The starting design is a 65-residue helical minibinder directed at an endonuclease from Gammaproteobacteria. Every complex described here is a computer model, and every outcome is predicted from such models rather than measured.

Target sequence: MFIKDIDFQVSFSDFSEKHYKKRFQKKYTKEWAITEKAIIESLKRVYRLKDTDRLDCIKFCEPYGLFKFDFAVAGTQKSPKKSGNRIILFLDNEKENIDVLLIYHKDDLEKRRSETEAWKYLIKNNFPTIWKNIFNSHDNP

Starting binder sequence: MTLEELKENYPAFVELYLEARKKYSESELFKILKGAFAQILGDESKEDIAEAYQLLKEAAEKQAQ

Co-folded model of the target and the binder:
């Protein structure tokens, strides 16, 4: 797994903004703007996060990577790891982009599924091109 | 860590401090910024987080004179 040692461009998908970011903004009306800025700054330098317990590689298929990232809301006094807050992100080494696909708390996902089953279902249905590039490519080692 | 090192390596800390200062009382400010700085630096960097906050606070107080 190789992540370029450069600043990545970070964006939020329309899906994540409409469905999950609104929930965080509603619950943390005062804190979310500061929290979001801190998340973006952390992900810009994603190469500093590799080999830490805050970034977990789900699957890597050069130039593409799918990762789970832990974050905490400012002012809640919980560590990113203990918060239950997660981001699923897509990394493109070639374009030097990170796209935040999902932003959720573990307790807010569909309860009939495990956390992993729930976010995979969301990615497959809402980001089919990313799903194909990561999970259905026969060129992936 | 020096203020110059902080500004060079973590310019977003200045932006976070100024933005938070507009929204939060002085008594709440460190609590909010501690979380935001930890997201960037990591939880294991608690001493560096407190130092970064103090450097920014002192710089802001000098500019207000």
């Amino acid at each position: 797994m190789f992540i370029k040692d450069i600043d990545f461009q970070v964006s939020f998908s329309d899906f994540s903004e409409k469905h999950y970011k609104k929930r965080f903004q509603k619950k943390y009306t005062k804190e979310w703007a500061i929290t979001e800025k801190a998340i973006i700054e952390s992900l810009k330098r994603v190469y500093r996060l590799k080999d830490t317990d805050r970034l977990d590689c789900i699957k890597f298929c050069e130039p593409y990577g799918l990762f789970k990232f832990d974050f905490a809301v400012a002012g809640t006094q919980k560590s990113p790891k203990k918060s239950g807050n997660r981001i699923i992100l897509f990394l493109d080494n070639e374009k030097e982009n990170i796209d935040v696909l999902l932003i959720y708390h573990k307790d807010d996902l569909e309860k009939r599924r495990s956390e992993t089953e729930a976010w995979k279902y969301l990615i497959k249905n809402n980001f089919p091109t990313i799903w194909k590039n990561i999970f259905n490519s026969h060129d992936n080692p | 860590m020096t203020l110059e090192e902080l500004k060079e390596n973590y310019p977003a800390f200045v932006e976070l401090y100024l933005e938070a200062r507009k929204k939060y009382s002085e008594s709440e400010l460190f609590k909010i910024l501690k979380g935001a700085f930890a997201q960037i630096l990591g939880d294991e960097s608690k001493e560096d987080i407190a130092e970064a906050y103090q450097l920014l606070k002192e710089a802001a107080e000098k500019q207000a004179q």

The binder lays its second and third helices against a target helix bearing Ile34, Lys37, Ala38, Glu41 and Ser42. On binder helix 2, Ala12 rests against target Glu41, Leu16 covers target Ile34 and Lys37, and Glu15 and Glu19 form salt bridges with that lysine. In the following loop, Tyr24 hydrogen-bonds to the backbone of target Lys30 and Glu31.

On binder helix 3, Lys31 and Ile32 meet the target loop containing Ala74, Gly75 and Gln77, while Gln39 and Ile40 both lie against target Ala38. Nearer the binder's N-terminus, Asn9 and Tyr10 hydrogen-bond to target Arg45 and Arg48, respectively.

## Variant 1: Tyr10Asp + Ala36Leu

Tyr10Asp + Ala36Leu ranks far worse than the starting design, which remains the current lead. Binder Tyr10 originally hydrogen-bonds to target Arg48, and Ala36 just grazes target Ile34, Ala38 and Ala74. The variant cannot be placed reliably, so its contacts are unknown. Aspartate may be too short to reach the arginine, or leucine too large for the gap between the helices.

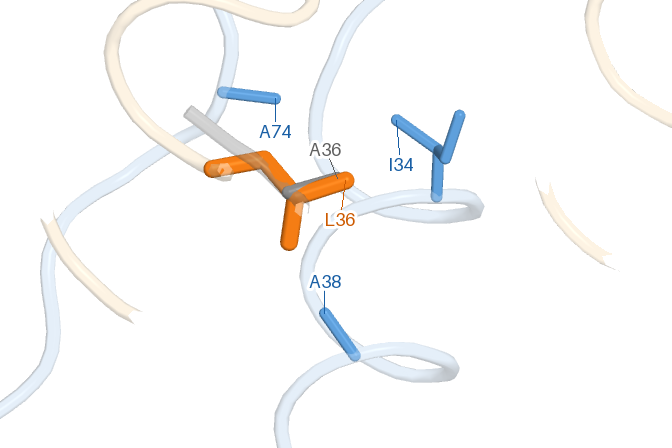
Ala36Leu is shown with the old side chain in gray, the new one in orange, and target Ile34, Ala38 and Ala74 in blue. Only one of the repeated predictions is pictured each time, with dashes for its possible hydrogen bonds; the text counts only contacts that most of the models share.

## Variant 2: Tyr24Glu

With Tyr24Glu, predicted affinity falls, and the mutation is dropped. The tyrosine lies along target Lys30 and hydrogen-bonds to the backbone there and at Glu31, whereas the variant has no dependable binding mode. Glutamate could in principle pair with the lysine, but it probably loses more by giving up the ring's surface and bringing a negative charge near target Glu31.

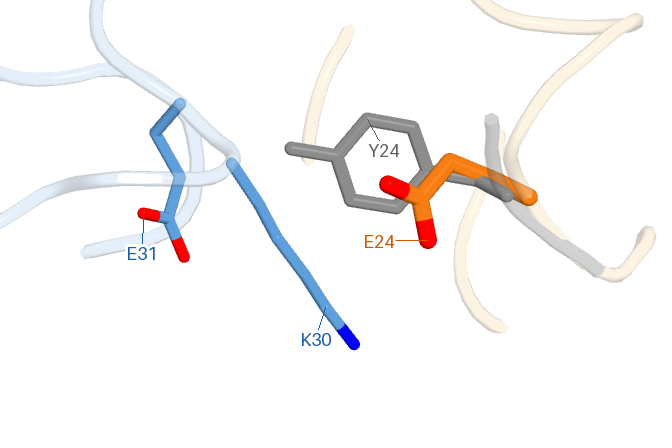
Tyr24Glu is shown beside target Lys30 and Glu31.

## Variant 3: Ile32Leu

Ile32Leu ranks worse than the current lead and is not kept. Binder Ile32 sits against target Ala74, and with leucine the model no longer settles on an arrangement. The two residues are equal in size and similarly hydrophobic, which suggests that this spot is sensitive to where the side chain branches.

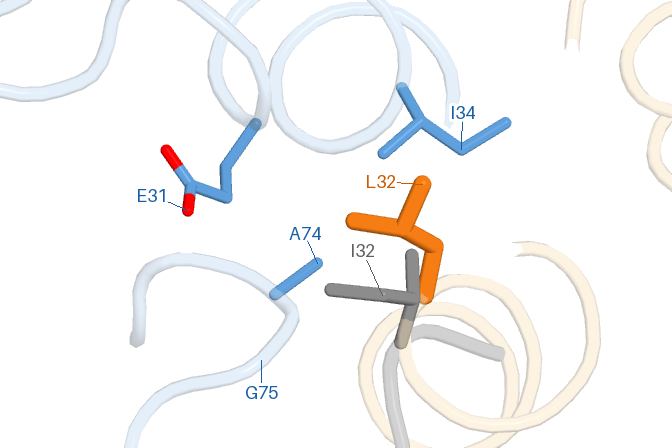
Ile32Leu is shown among target Glu31, Ile34, Ala74 and Gly75.

## Variant 4: Ala12Lys + Lys34Arg

Predicted affinity falls sharply for Ala12Lys + Lys34Arg, and neither mutation is retained. In the current lead, binder Ala12 presses against target Glu41, while binder Lys34 only brushes target Gln77. The variant yields no trustworthy complex. A lysine facing glutamate looks complementary, but there may be too little room for it, although the arginine's part in the loss cannot be separated out.

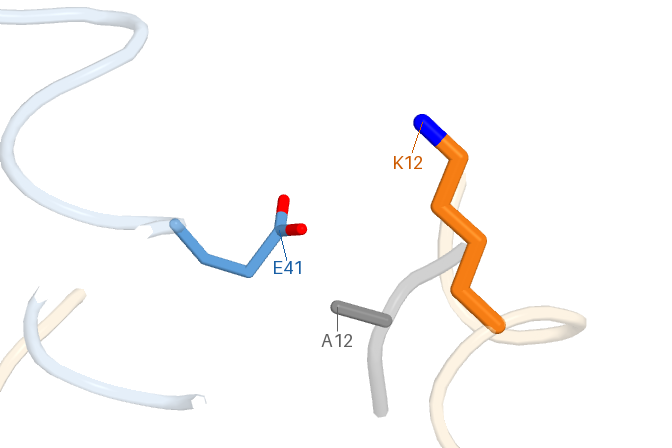
Ala12Lys is shown near target Glu41, with the variant laid onto the earlier design's pose.

## Variant 5: Ile40Ala + Leu41Met

Ile40Ala + Leu41Met ranks worse, leaving the current lead unchanged. Binder Ile40 fits against target Ala38 and Glu41, but alanine only skims these residues and target Ser42. At binder position 41, a faint contact with target Arg54 disappears. Binder Tyr24 also loses its hydrogen bond to target Glu31, and binder Lys31 its contact with target Gly75. Reduced nonpolar bulk at position 40 is a plausible cause, though the pair does not isolate it.

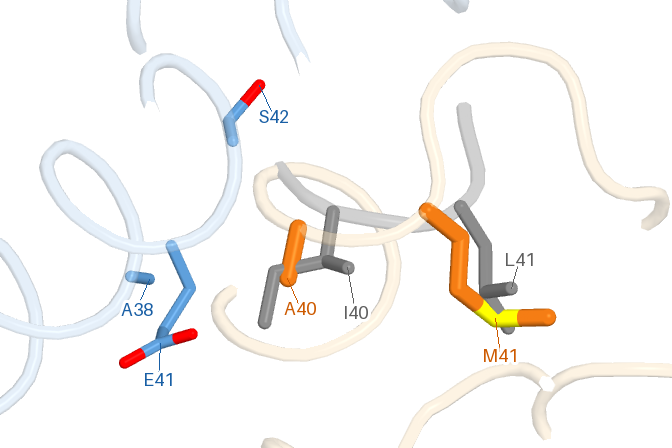
Ile40Ala + Leu41Met is shown with target Ala38, Glu41 and Ser42.

## Variant 6: Lys23Arg + Ile32Leu

Combining Lys23Arg + Ile32Leu lowers predicted affinity, so both are discarded. Binder Lys23 has only glancing contact with target Lys30 and Ala33, while Ile32 meets target Ala74. The variant's placement is uncertain. Since Ile32Leu alone also ranks worse, the simplest reading is that arginine fails to make up for it.

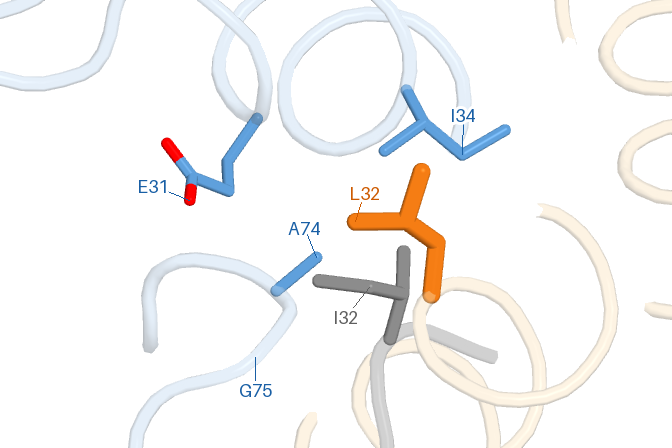
The Ile32Leu mutation of this pair is shown with target Glu31, Ile34, Ala74 and Gly75.

## Variant 7: Asn9Gln + Gln39Ala

Asn9Gln + Gln39Ala ranks worse and is set aside. Binder Asn9 makes a backbone hydrogen bond with target Arg45. Binder Gln39 lies against target Ala38 and Phe71, bonds to the backbone of target Asp70 and Ala72, and uses its own backbone to engage target Ser42 and Arg54. No reliable pose emerges for the variant. Alanine probably leaves much of this site unfilled, but the change at position 9 may also contribute.

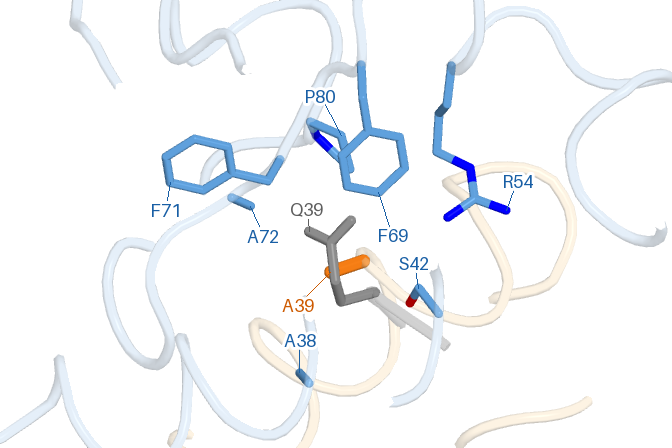
Gln39Ala is shown with target Ala38, Ser42, Arg54, Phe69, Phe71, Ala72 and Pro80.

## Variant 8: Leu16Ala + Ala38Glu

A large fall in predicted affinity follows Leu16Ala + Ala38Glu, and the current lead stands. Binder Leu16 covers target Ile34 and Lys37, whereas the binder's own Ala38 scarcely reaches target Arg54. The variant's orientation is unresolved, so no new salt bridge to that arginine can be established. Uncovering the hydrophobic target Ile34 could explain the loss, as could a poorly accommodated glutamate.

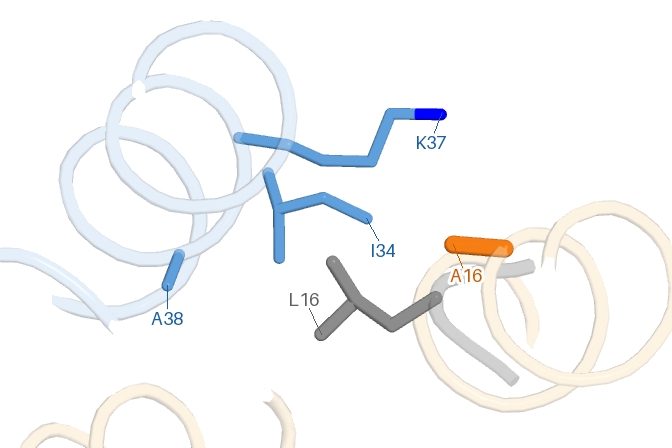
Leu16Ala is shown with target Ile34, Lys37 and Ala38, the variant being superimposed on the earlier design's pose.

## Variant 9: Lys31Phe + Ile40Glu

Lys31Phe + Ile40Glu ranks worse and is not carried forward. The binder adopts a different pose. Its residue 31 leaves target Gly75 and Gln77 and, as phenylalanine, settles among target Ile34, Ala38, Ala72, Val73 and Ala74. Its residue 40 leaves target Ala38 and Glu41 to form a salt bridge with target Arg48. Each new side chain finds chemically suitable partners, but these apparently do not repay the loss of the original arrangement.

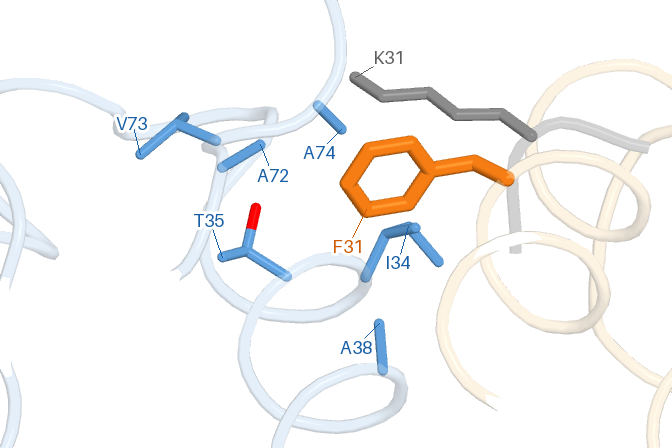
Lys31Phe is shown with target Ile34, Thr35, Ala38, Ala72, Val73 and Ala74, with the old binder laid onto the new pose.

## Variant 10: Leu16Phe + Asp43Glu

Predicted affinity is about unchanged by Leu16Phe + Asp43Glu, so the current lead stays. Binder Phe16 keeps the contact with target Ile34 but not Lys37, and binder Glu43 rests more fully on target Ser79 than aspartate does.

Nearby, binder Tyr10 and Phe13 gain contacts with target Glu41 and Ile34, respectively, and binder Ala12 shifts from target Glu41 to Lys37. Binder Asn9 loses its hydrogen bond to target Arg45, and binder Glu19 its salt bridge. The gains and losses seem to cancel.

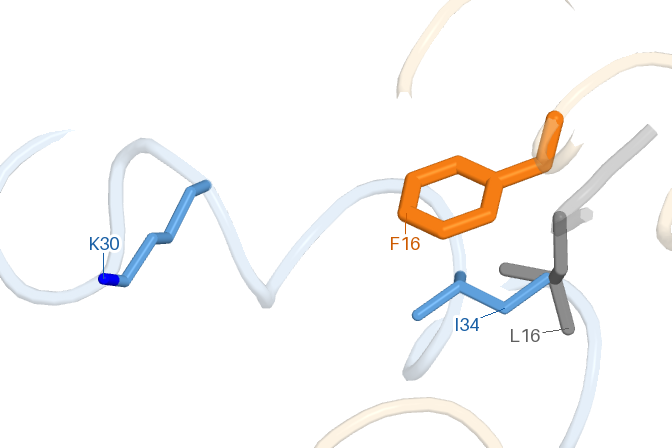
Leu16Phe is shown with target Lys30 and Ile34, with the old binder superimposed on the new pose.

## Variant 11: Ala12His

Ala12His ranks worse and is rejected. An imidazole ring now extends the small side chain that meets target Glu41, and the binder can no longer be positioned with confidence. Together with the earlier lysine variant, this suggests that position 12 lies too close to the target helix for a bulky residue.

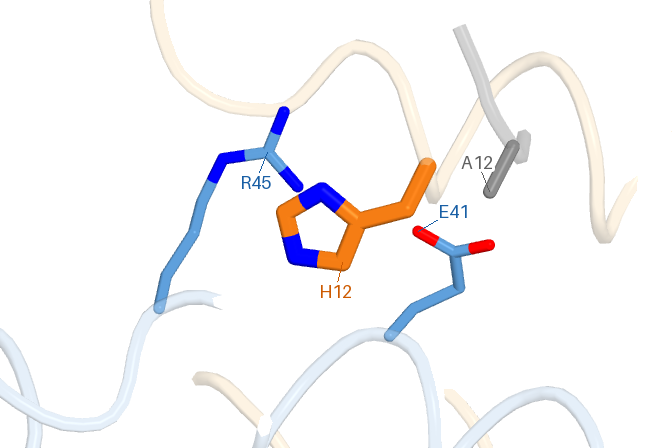
Ala12His is shown next to target Glu41 and Arg45.

## Variant 12: Tyr24Phe

With Tyr24Phe, predicted affinity rises sharply, and the variant becomes the current lead. Removing the hydroxyl eliminates the hydrogen bonds to the backbone of target Lys30 and Glu31, yet the ring now lies against both residues instead of Lys30 alone. Binder Glu19 loses its salt bridge with target Lys37 in this model.

The ring thus appears to be what matters, consistent with the poorer result for glutamate. A hydroxyl must shed water to enter an interface, and its hydrogen bonds here may not cover that cost.

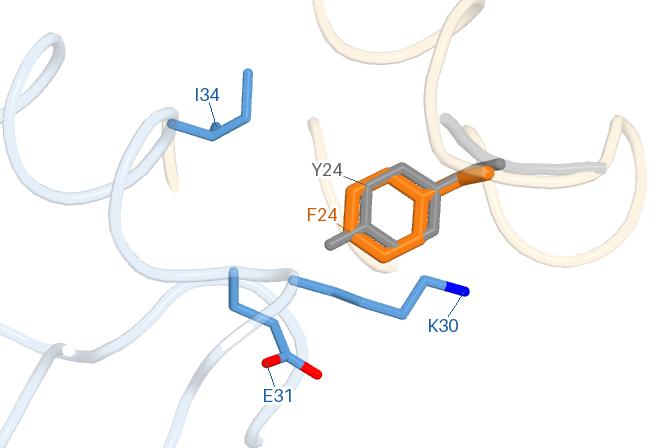
Tyr24Phe is shown beside target Lys30, Glu31 and Ile34.

## Variant 13: Phe24Trp + Ile32Phe

Phe24Trp + Ile32Phe ranks far worse than the current lead, which keeps Phe24 and Ile32. These binder residues contact target Lys30 and Glu31, and target Ala74, respectively, and enlarging both leaves no credible docked structure. Crowding is a reasonable inference, though either ring could be responsible.

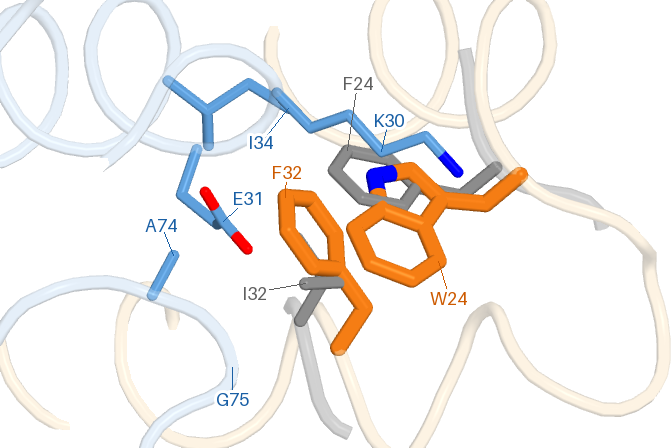
Phe24Trp + Ile32Phe is shown with target Lys30, Glu31, Ile34, Ala74 and Gly75.

## Variant 14: Ala12Asp + Ile32Gly

For Ala12Asp + Ile32Gly, predicted affinity falls steeply, and the pair is dropped. The complex is too uncertain to assign contacts. In the current lead's pose, aspartate would put added bulk and a like charge against target Glu41. Glycine would remove the side chain that meets target Ala74 and could also destabilize binder helix 3.

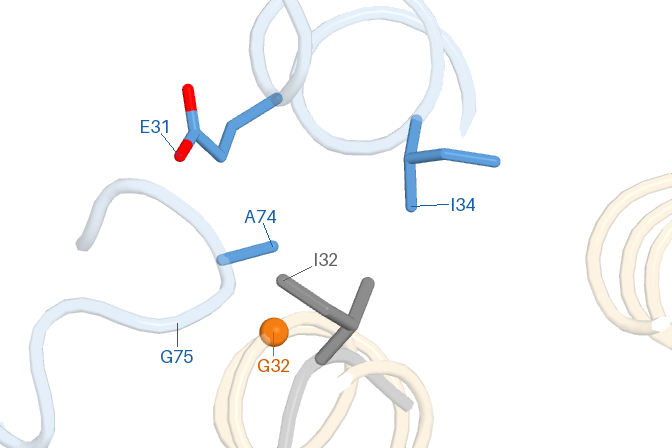
Ile32Gly is shown with target Glu31, Ile34, Ala74 and Gly75, with the variant laid onto the earlier design's pose.

## Variant 15: Ile32Gln + Glu44Asp

Ile32Gln + Glu44Asp ranks far worse and is not adopted. Binder Glu44 has no persistent contact with the target, while Ile32 supplies a nonpolar surface to target Ala74. The variant lacks a well-defined pose. The polar glutamine is the likelier cause, in keeping with the earlier replacements of Ile32, but an effect of aspartate on the binder's loop remains possible.

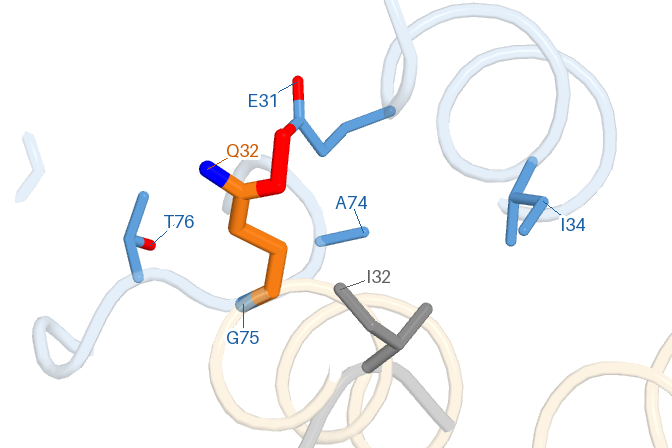
Ile32Gln is shown among target Glu31, Ile34, Ala74, Gly75 and Thr76.

## Variant 16: Ile40Val

Ile40Val lowers predicted affinity, so isoleucine is retained. Valine, one carbon smaller, still meets target Ala38 but no longer lies against target Glu41. Binder Leu16 gains a contact with target Ala38, while binder Asn9 and Tyr10 lose their hydrogen bonds to target Arg45 and Arg48. As the alanine and glutamate variants also suggest, this site seems to favor isoleucine's full nonpolar reach.

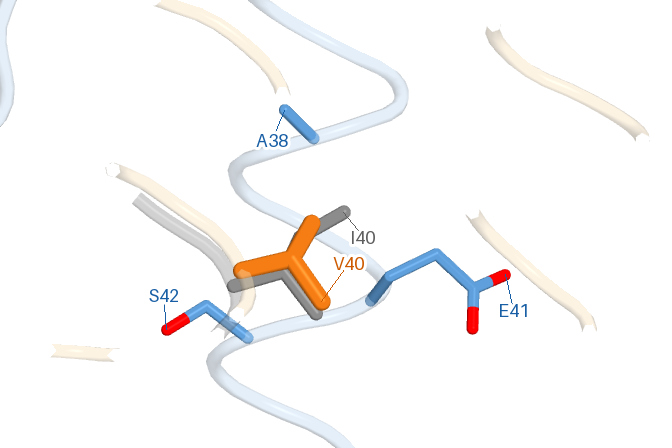
Ile40Val is shown with target Ala38, Glu41 and Ser42.

## Variant 17: Gln39Ile + Leu41Met

Gln39Ile + Leu41Met ranks better, and both mutations join Tyr24Phe in the current lead. Binder residue 39 gives up its contact with target Phe71 and its hydrogen bonds to target Asp70 and Ala72. It now nestles against target Thr35, Ala38 and Ile39, keeping its backbone bonds to target Ser42 and Arg54. Binder Met41, like the leucine before it, only grazes target Arg54.

Elsewhere, binder Glu28 gains a salt bridge with target Lys30, and binder Ala36 and Ile40 close onto target Ile34 and Ser42, respectively. Binder Tyr10 loses its bond to target Arg48. The contacts point to a better hydrophobic fit at position 39, but neither mutation is tested alone.

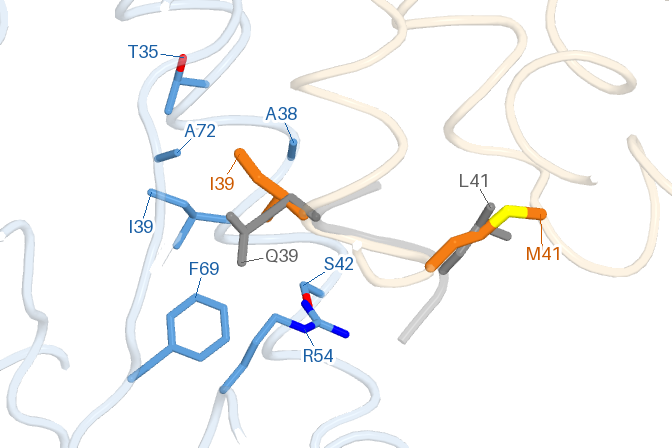
Gln39Ile + Leu41Met is shown with target Thr35, Ala38, Ile39, Ser42, Arg54, Phe69 and Ala72.

## Variant 18: Gln54Arg + Leu56Ile

Gln54Arg + Leu56Ile ranks about level with the current lead and is not kept. Both positions lie on binder helix 4 and make no lasting contact with the target before or after mutation. The contacts of binder Ala36 with target Ile34 and of binder Ile40 with target Ser42 lapse, with no clear effect on the outcome.

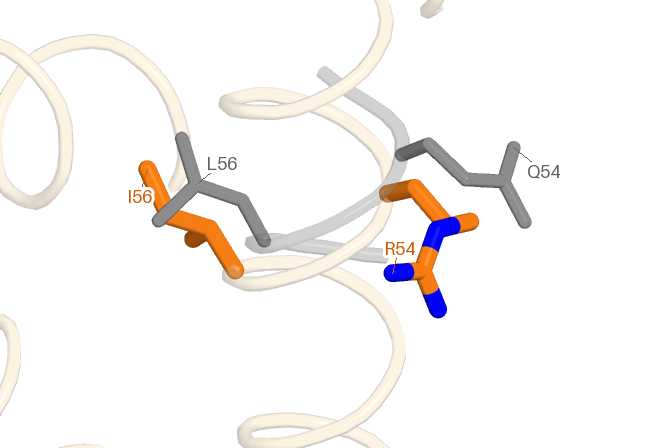
Gln54Arg + Leu56Ile is shown with no target residue close enough to be drawn.

## The final design

The best design overall is variant 17, which carries Tyr24Phe + Gln39Ile + Leu41Met and ranks far better than the starting design.

Final binder sequence: MTLEELKENYPAFVELYLEARKKFSESELFKILKGAFAIIMGDESKEDIAEAYQLLKEAAEKQAQ

Its interface is predicted with confidence. In the final model, binder Glu19 again joins Glu15 in pairing with target Lys37, and binder Lys31 hydrogen-bonds to the backbone of target Gly75.

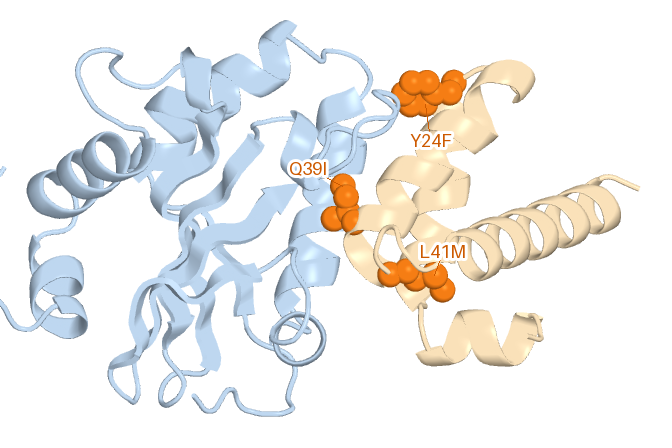
The whole final complex is shown with the target in pale blue, the binder in pale orange, and the side chains that differ from the start as orange spheres.

## What this target wants from a binder

The predictions favor closely fitted nonpolar side chains around target Ile34 and Ala38 and the neighboring loops. On the binder, this means phenylalanine at position 24 against target Lys30 and Glu31, isoleucine at 32 against target Ile34 and Ala74, and isoleucine at 40 across target Ala38, Glu41 and Ser42. Paired mutations also support isoleucine at 39, a large hydrophobic residue at 16 and alanine at 36. Position 12 does best as alanine. Around this core, binder Glu15, Glu19 and Glu28 complement target Lys37 and Lys30, although no variant tests them directly.

The models disfavor bulk or charge at binder position 12, any of the tested replacements at 32, a smaller or charged residue at 40, and glutamate at 24. They also caution against valuing hydrogen bonds for their own sake, since both improving variants give up side-chain hydrogen bonds and gain nonpolar contact with the target.